Researcher: The target is the protein component of ribonuclease P from Spiroplasma: MKKKYRLLKNYQFEKLIVNGKYVSNQEFFIYYFYRNDKGTIRVGISVPKKRVNKAFIRNKIKRQIKHMLNDVKKEWSIDIVVMVKKNYLNNDYNTNKISLLNLLKKVSMKEENK

The starting binder is a 120-residue nanobody: QLQLVESGGGLVQPGGSLRLSCEASGFNFEDAPMGWYRQAPGKQRELVAYIVIDDYTGYADSVKGRFTISRDNAKNTVYLQMNSLRPEDTAIYYCAKGTDGSFSPRTLYWGKGTPVTVSS

Predicted starting complex, target first:
Amino acid sequence: MKKKYRLLKNYQFEKLIVNGKYVSNQEFFIYYFYRNDKGTIRVGISVPKKRVNKAFIRNKIKRQIKHMLNDVKKEWSIDIVVMVKKNYLNNDYNTNKISLLNLLKKVSMKEENK
Amino acid sequence: QLQLVESGGGLVQPGGSLRLSCEASGFNFEDAPMGWYRQAPGKQRELVAYIVIDDYTGYADSVKGRFTISRDNAKNTVYLQMNSLRPEDTAIYYCAKGTDGSFSPRTLYWGKGTPVTVSS
């Protein structure tokens, strides 16, 4: 009820990176791990302070990505961390949304082939 | 031909510092997740630090605040700056590269390792 997605904590990020798989494109790097439960998607979003030093801009990017994720199925037993790459800053919202959704479609297709 | 060549290990006193280097070749270095693992005698290899893409980094709790991972894409090199070294940091340190879309230990490509001994 509080959030559409559960947020991953820092220790869950490390576990996901070490034990999970990844895909990437020009705008995003995504780590993912298929859970074997009937839960919902859990999401972490990482926007580096080194590239975006103003907090209000980092928070804007996180809000944009959360909004893009509204088009992703909620009944998906997966943990993901979305890491923003440099080229994200060069694109408009819709270009970045298409990029994110295409990358997550790849993740979904790999699960079906498993 | 894929290679990872570690250097910079050695003997150092407690409280000292070392900088490890890992020179990489044979793959697109800029896109590869890279990391450092270590293996103490009689123990399993454990993750020390990782670096993904530009500067997304993470560290084992036992080394946070003391160790810093970095990369230089122009030199195809990953570094591990180790400060405030302690005897429990004694291990063989391995550079590692993710493979097949994974950074899981079972799928990593490993370097040969560089030994680090922290002792008086």

How does it sit on the target?

Modeller: Numbering each chain sequentially, without an antibody scheme, the binder's P33 in CDR1 rests on target Y22 and F29, and framework L47 on target V18. In CDR2, Y50, V52 and I53 together cover target I17, F29, Y31 and K85, while D54 and D55 form salt bridges with target R51 and K50. Binder Y56 lies against target P48 and M83 and hydrogen-bonds to the backbone of S46 and V84. In CDR3, G101 shares a backbone hydrogen bond with target Y22. All structures and outcomes here are computed, with nothing measured in a lab.

Researcher: Tell me whether P33Y in the binder affects how it binds.

Modeller: It seems to: predicted binding weakens. Proline fits against target Y22 and F29, but with tyrosine the binder cannot be placed reliably. The larger ring may lack room there.

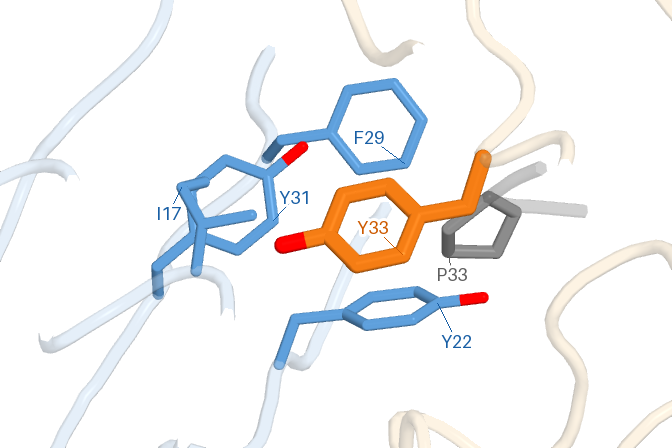
P33Y is shown with the old side chain in gray, the new one in orange, and target I17, Y22, F29 and Y31 in blue. The close-ups each come from a single predicted structure, whose polar contacts are dashed; the description keeps to bonds found in a majority of the models.

Researcher: Is S104T expected to enhance or reduce affinity?

Modeller: It is expected to do neither, so the starting design stays. Serine only grazes target V18, which suggests little is at stake, though the variant's pose is too uncertain to say what threonine touches.

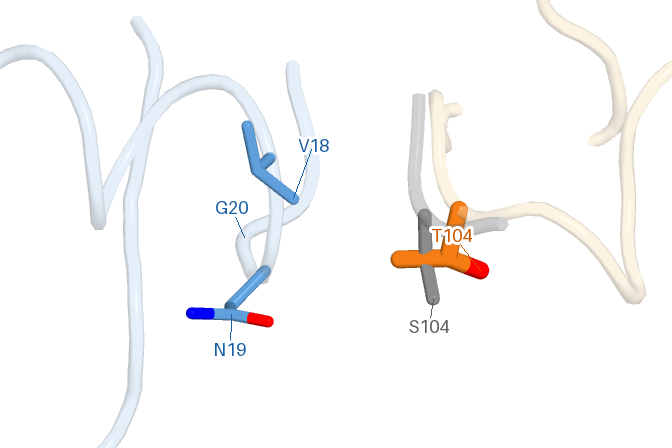
S104T is shown beside target V18, N19 and G20.

Researcher: Say whether P33Q with F103D hurts or helps binding.

Modeller: The pair is predicted to hurt. It removes the proline that meets target Y22 and F29, and puts a charge where phenylalanine brushes target I17, V18, G20, Y22 and Y31. No dependable pose emerges. Polar side chains may suit this largely hydrophobic surface poorly, but I cannot divide the blame.

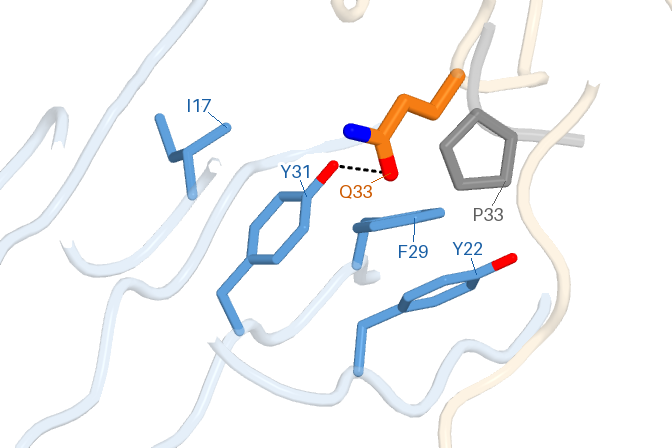
P33Q is shown with target I17, Y22, F29 and Y31.

Researcher: Would you expect D100G with S102G to help the binder engage?

Modeller: Yes, I expect it to help, and this becomes the best design so far. Beforehand, D100 has no consistent partner and S102 only skims target G20, K21 and Y22. Afterwards, binder G100, G102 and F103 make backbone-to-backbone hydrogen bonds with target Y22, G20 and V18 respectively, replacing the bond from G101. Glycine allows backbone angles that other residues resist, which probably lets CDR3 lie along this stretch of target.

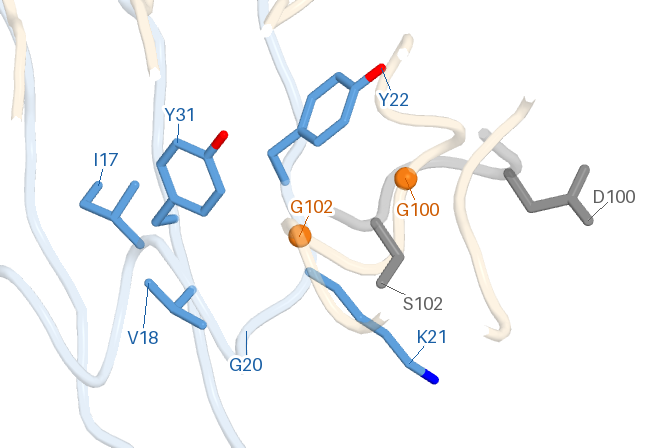
D100G and S102G are shown with target V18, G20, K21, Y22 and their neighbours.

Researcher: With both glycines kept, tell me whether D54Q plus S104Y affects binding.

Modeller: It appears to: modelled binding weakens. Tyrosine goes beyond serine's faint contact with target V18, resting on target N19 and bonding to its backbone. However, Q54 loses the salt bridge to target R51, and binder G100 loses its backbone bond to target Y22. Those losses may outweigh the gain.

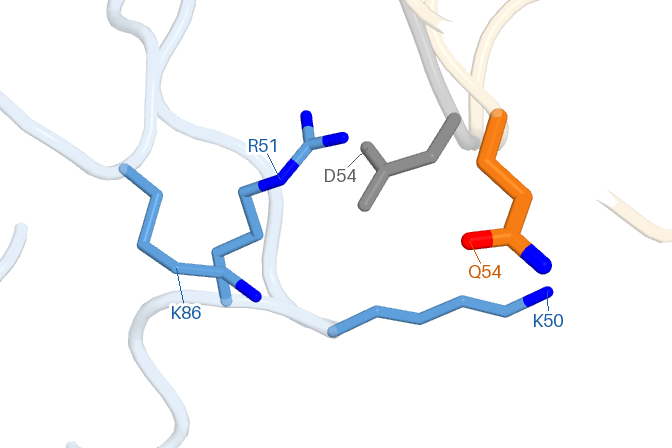
D54Q is shown near target K50, R51 and K86.

Researcher: Is P33W expected to be affinity-enhancing or affinity-reducing?

Modeller: It is expected to be strongly reducing. Proline's fit against target Y22 and F29 gives way to an unresolved pose. Tryptophan is probably too bulky, and it also gives up proline's restraint on the loop.

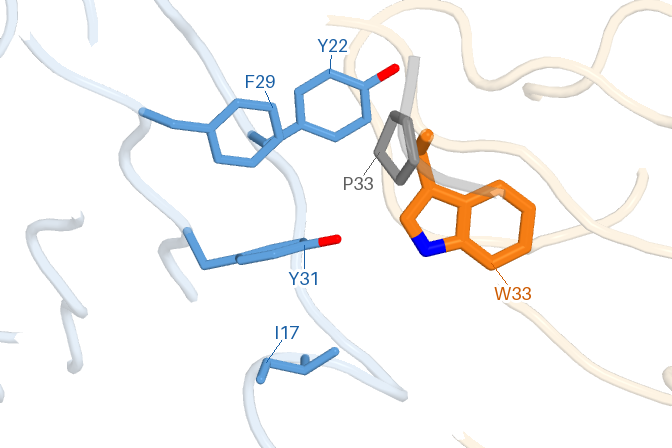
P33W is shown with target I17, Y22, F29 and Y31.

Researcher: Does G100V hurt or help?

Modeller: It hurts predicted binding. Valine keeps the backbone bond to target Y22, and the only loss is elsewhere, between binder Y56 and target S46. The contacts don't readily explain the result, though a branched side chain might strain the loop.

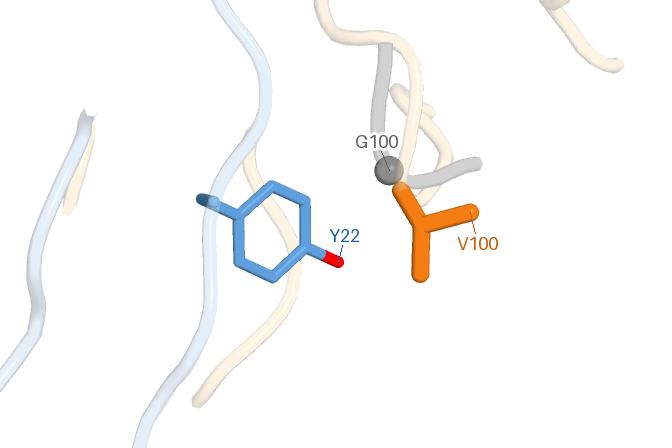
G100V is shown beside target Y22.

Researcher: Would you expect D54Y with F103K to help engagement?

Modeller: No, I expect it to hinder engagement greatly. D54 pairs with target R51, while F103 covers target I17 and V18 and bonds to the V18 backbone. The variant has no trustworthy pose. Removing the acid could be costly, as could putting lysine on a hydrophobic patch, but their effects are not separated.

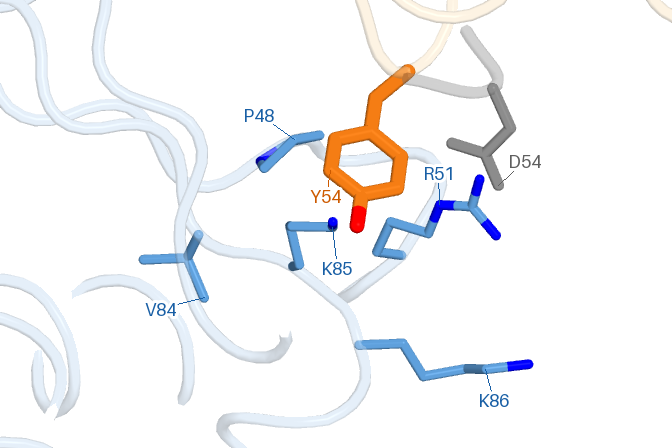
D54Y is shown with target P48, R51, V84, K85 and K86.

Researcher: Tell me whether P33H with S104L changes binding.

Modeller: It seems to: computed binding is weaker. Histidine keeps proline's partners, target Y22 and F29, and adds packing and a hydrogen bond with target Y31. Leucine meets target N19, where serine only brushes V18. Yet binder V52 loses target F29, and binder Y56 loses target S46 and M83. The local gains may come at the expense of CDR2's fit.

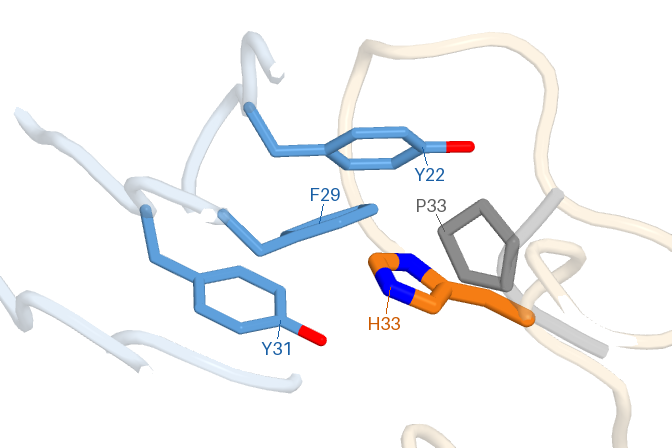
P33H is shown with target Y22, F29 and Y31.

Researcher: Is D55E expected to raise or lower affinity?

Modeller: Neither is expected, so it is not kept. Aspartate now lies against target P48 and K50. Glutamate meets P48 and K49 and bonds to the K49 backbone, while binder I53 picks up P48 too. The longer acid seems to trade one set of contacts for a comparable one.

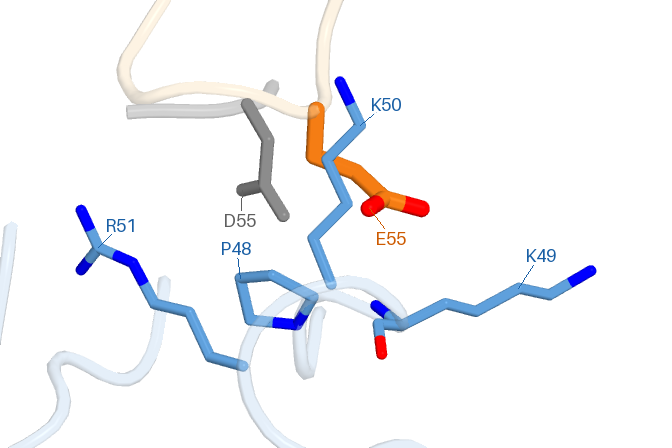
D55E is shown with target P48, K49, K50 and R51.

Researcher: Say whether P33L with D55L hurts or helps.

Modeller: It is predicted to hurt badly. P33 rests on target Y22 and F29, and D55 on target P48 and K50, but with the leucines the binder's placement is uncertain. That agrees with the other variants lacking this proline, although L55 may contribute.

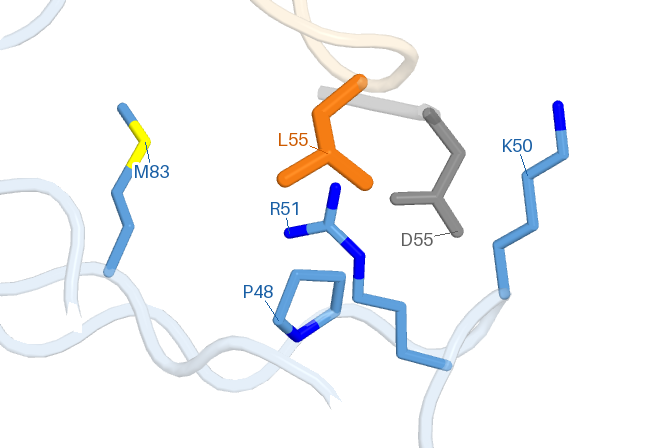
D55L is shown with target P48, K50, R51 and M83.

Researcher: Would you expect G100D to help the binder engage?

Modeller: No, it is expected to hinder. Glycine's backbone bonds to target Y22, whereas restoring aspartate leaves no reliable pose. Because G102 remains, this variant shows that G100 matters in its own right. With valine also unfavorable, the position probably needs glycine's small size or flexibility.

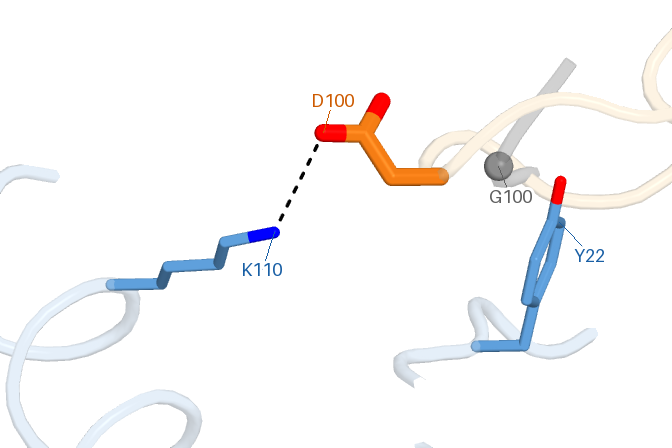
G100D is shown with target Y22 and K110.

Researcher: Tell me whether I53L with D55Y affects binding.

Modeller: It seems to: predicted binding improves greatly, making this the best design so far. L53 keeps target F29 and exchanges M83 for K85. Where aspartate lies against target P48 and K50, Y55 covers V47 and P48 and hydrogen-bonds to the backbone of S46 and V84, as binder Y56 does in the starting design. Tyrosine plausibly suits the site because its ring packs while its hydroxyl reaches backbone groups. Since the replacements arrive together, neither gets sole credit.

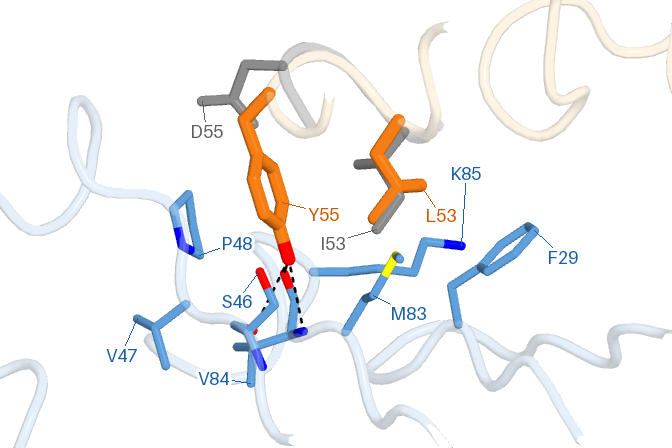
I53L and D55Y are shown with target F29, S46, V47, P48, M83, V84 and K85.

Researcher: From that design, is Y55D with F103N expected to enhance or reduce affinity?

Modeller: It is expected to reduce it sharply. D55 meets target P48 and K50 and forms a salt bridge with R51, but tyrosine's bonds to the target backbone disappear. N103 keeps none of phenylalanine's hold on target I17 and V18. The binder shifts: its Y56 leaves target F13 and I17 for P48, and its G101 replaces G100 opposite target Y22. A new salt bridge apparently cannot offset all this.

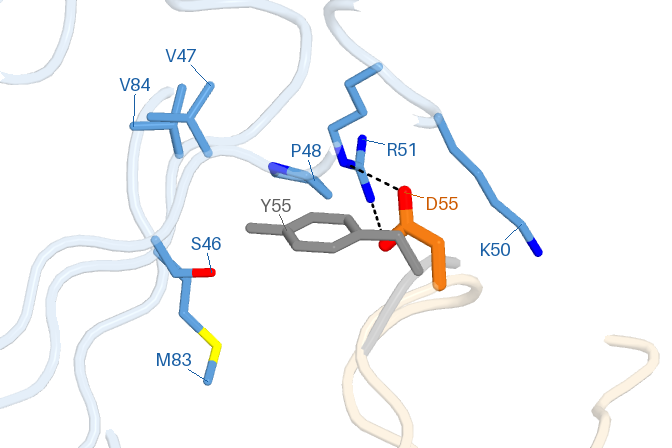
Y55D is shown with target S46, V47, P48, K50, R51, M83 and V84.

Researcher: Say whether S104T hurts or helps on the best design so far.

Modeller: It helps predicted binding and is carried forward. Serine here shares a backbone bond with target V18, while threonine only lightly touches V18 and N19, so the contacts don't explain the gain. The same replacement is neutral in the starting design, suggesting that its value depends on the surrounding sequence.

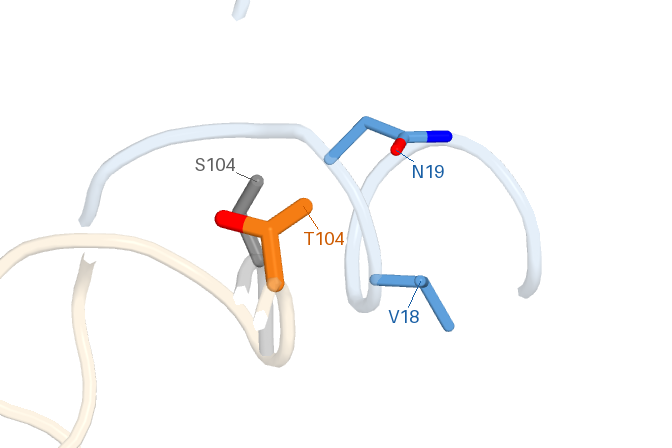
S104T is shown beside target V18 and N19.

Researcher: Would you expect V52L with G102Y to help engagement?

Modeller: No, I expect a large setback. L52 keeps target Y31 and M83 but trades F29 for I17. Y102 packs against and hydrogen-bonds to target K21, giving up glycine's backbone bond to G20. Binder G98 and G100 lose their bonds to target Y22, and binder Y56 loses target I17. Although binder G101 and F103 gain bonds to target Y22 and Y31, the rearranged CDR3 may fit less well, and leucine may crowd CDR2.

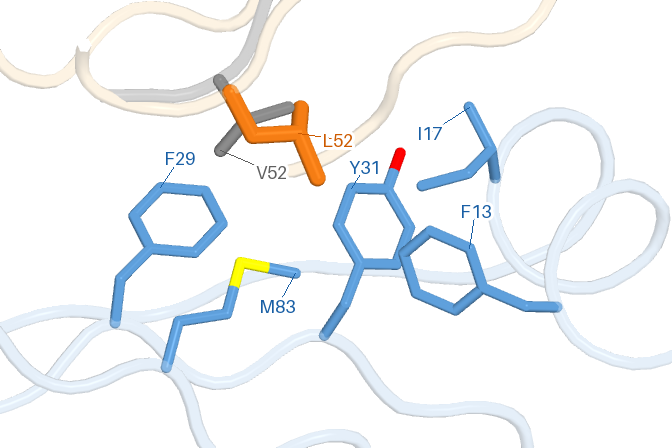
V52L is shown with target F13, I17, F29, Y31 and M83.

Researcher: Tell me whether G102E with F103S affects binding.

Modeller: It seems to: modelled binding is far weaker. G102 and F103 bond to the backbone of target G20 and V18, and the phenyl ring covers I17 and V18. Neither new residue holds a lasting contact, and binder G98 and G100 also release target Y22. Binder P33 gains target Y31 and V52 gains target I17, apparently too little to make up for a loosened CDR3.

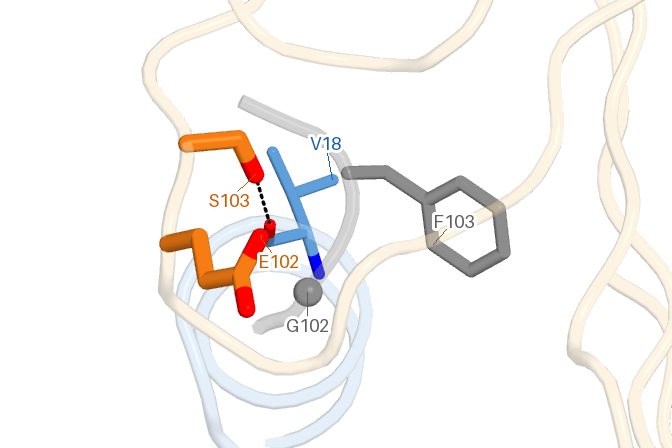
G102E and F103S are shown near target V18, with the old binder laid onto the new pose.

Researcher: Which design comes out best overall?

Modeller: The one carrying I53L, D55Y, D100G, S102G and S104T: QLQLVESGGGLVQPGGSLRLSCEASGFNFEDAPMGWYRQAPGKQRELVAYIVLDYYTGYADSVKGRFTISRDNAKNTVYLQMNSLRPEDTAIYYCAKGTGGGFTPRTLYWGKGTPVTVSS

It is predicted to bind far better than the starting design, and its interface is modelled with confidence.

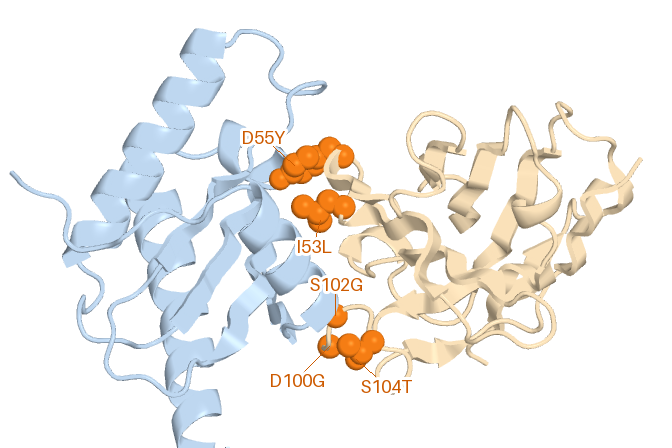
The final complex has the target in pale blue, the binder in pale orange, and side chains that differ from the start as orange spheres.

Researcher: What does this target want from a binder?

Modeller: The predictions favor a CDR3 that pairs its backbone with target V18, G20 and Y22. That goes with glycine at binder positions 100 and 102, phenylalanine at 103 over target I17 and V18, and, in this setting, threonine at 104. They favor compact hydrophobic side chains around target F29, supplied by binder P33, V52 and L53, with Y50 and Y56 on target I17. Binder Y55 reaches the backbone of target S46 and V84, while the binder's acidic D31 and D54 pair with target K85 and R51.

They argue against larger residues at binder position 33 and against valine or aspartate at 100. Variants that lose D54 or G102, or make 103 polar, also fare worse, though always alongside another replacement. Extra contacts at one residue are a poor guide when they come with lost backbone pairing or packing elsewhere.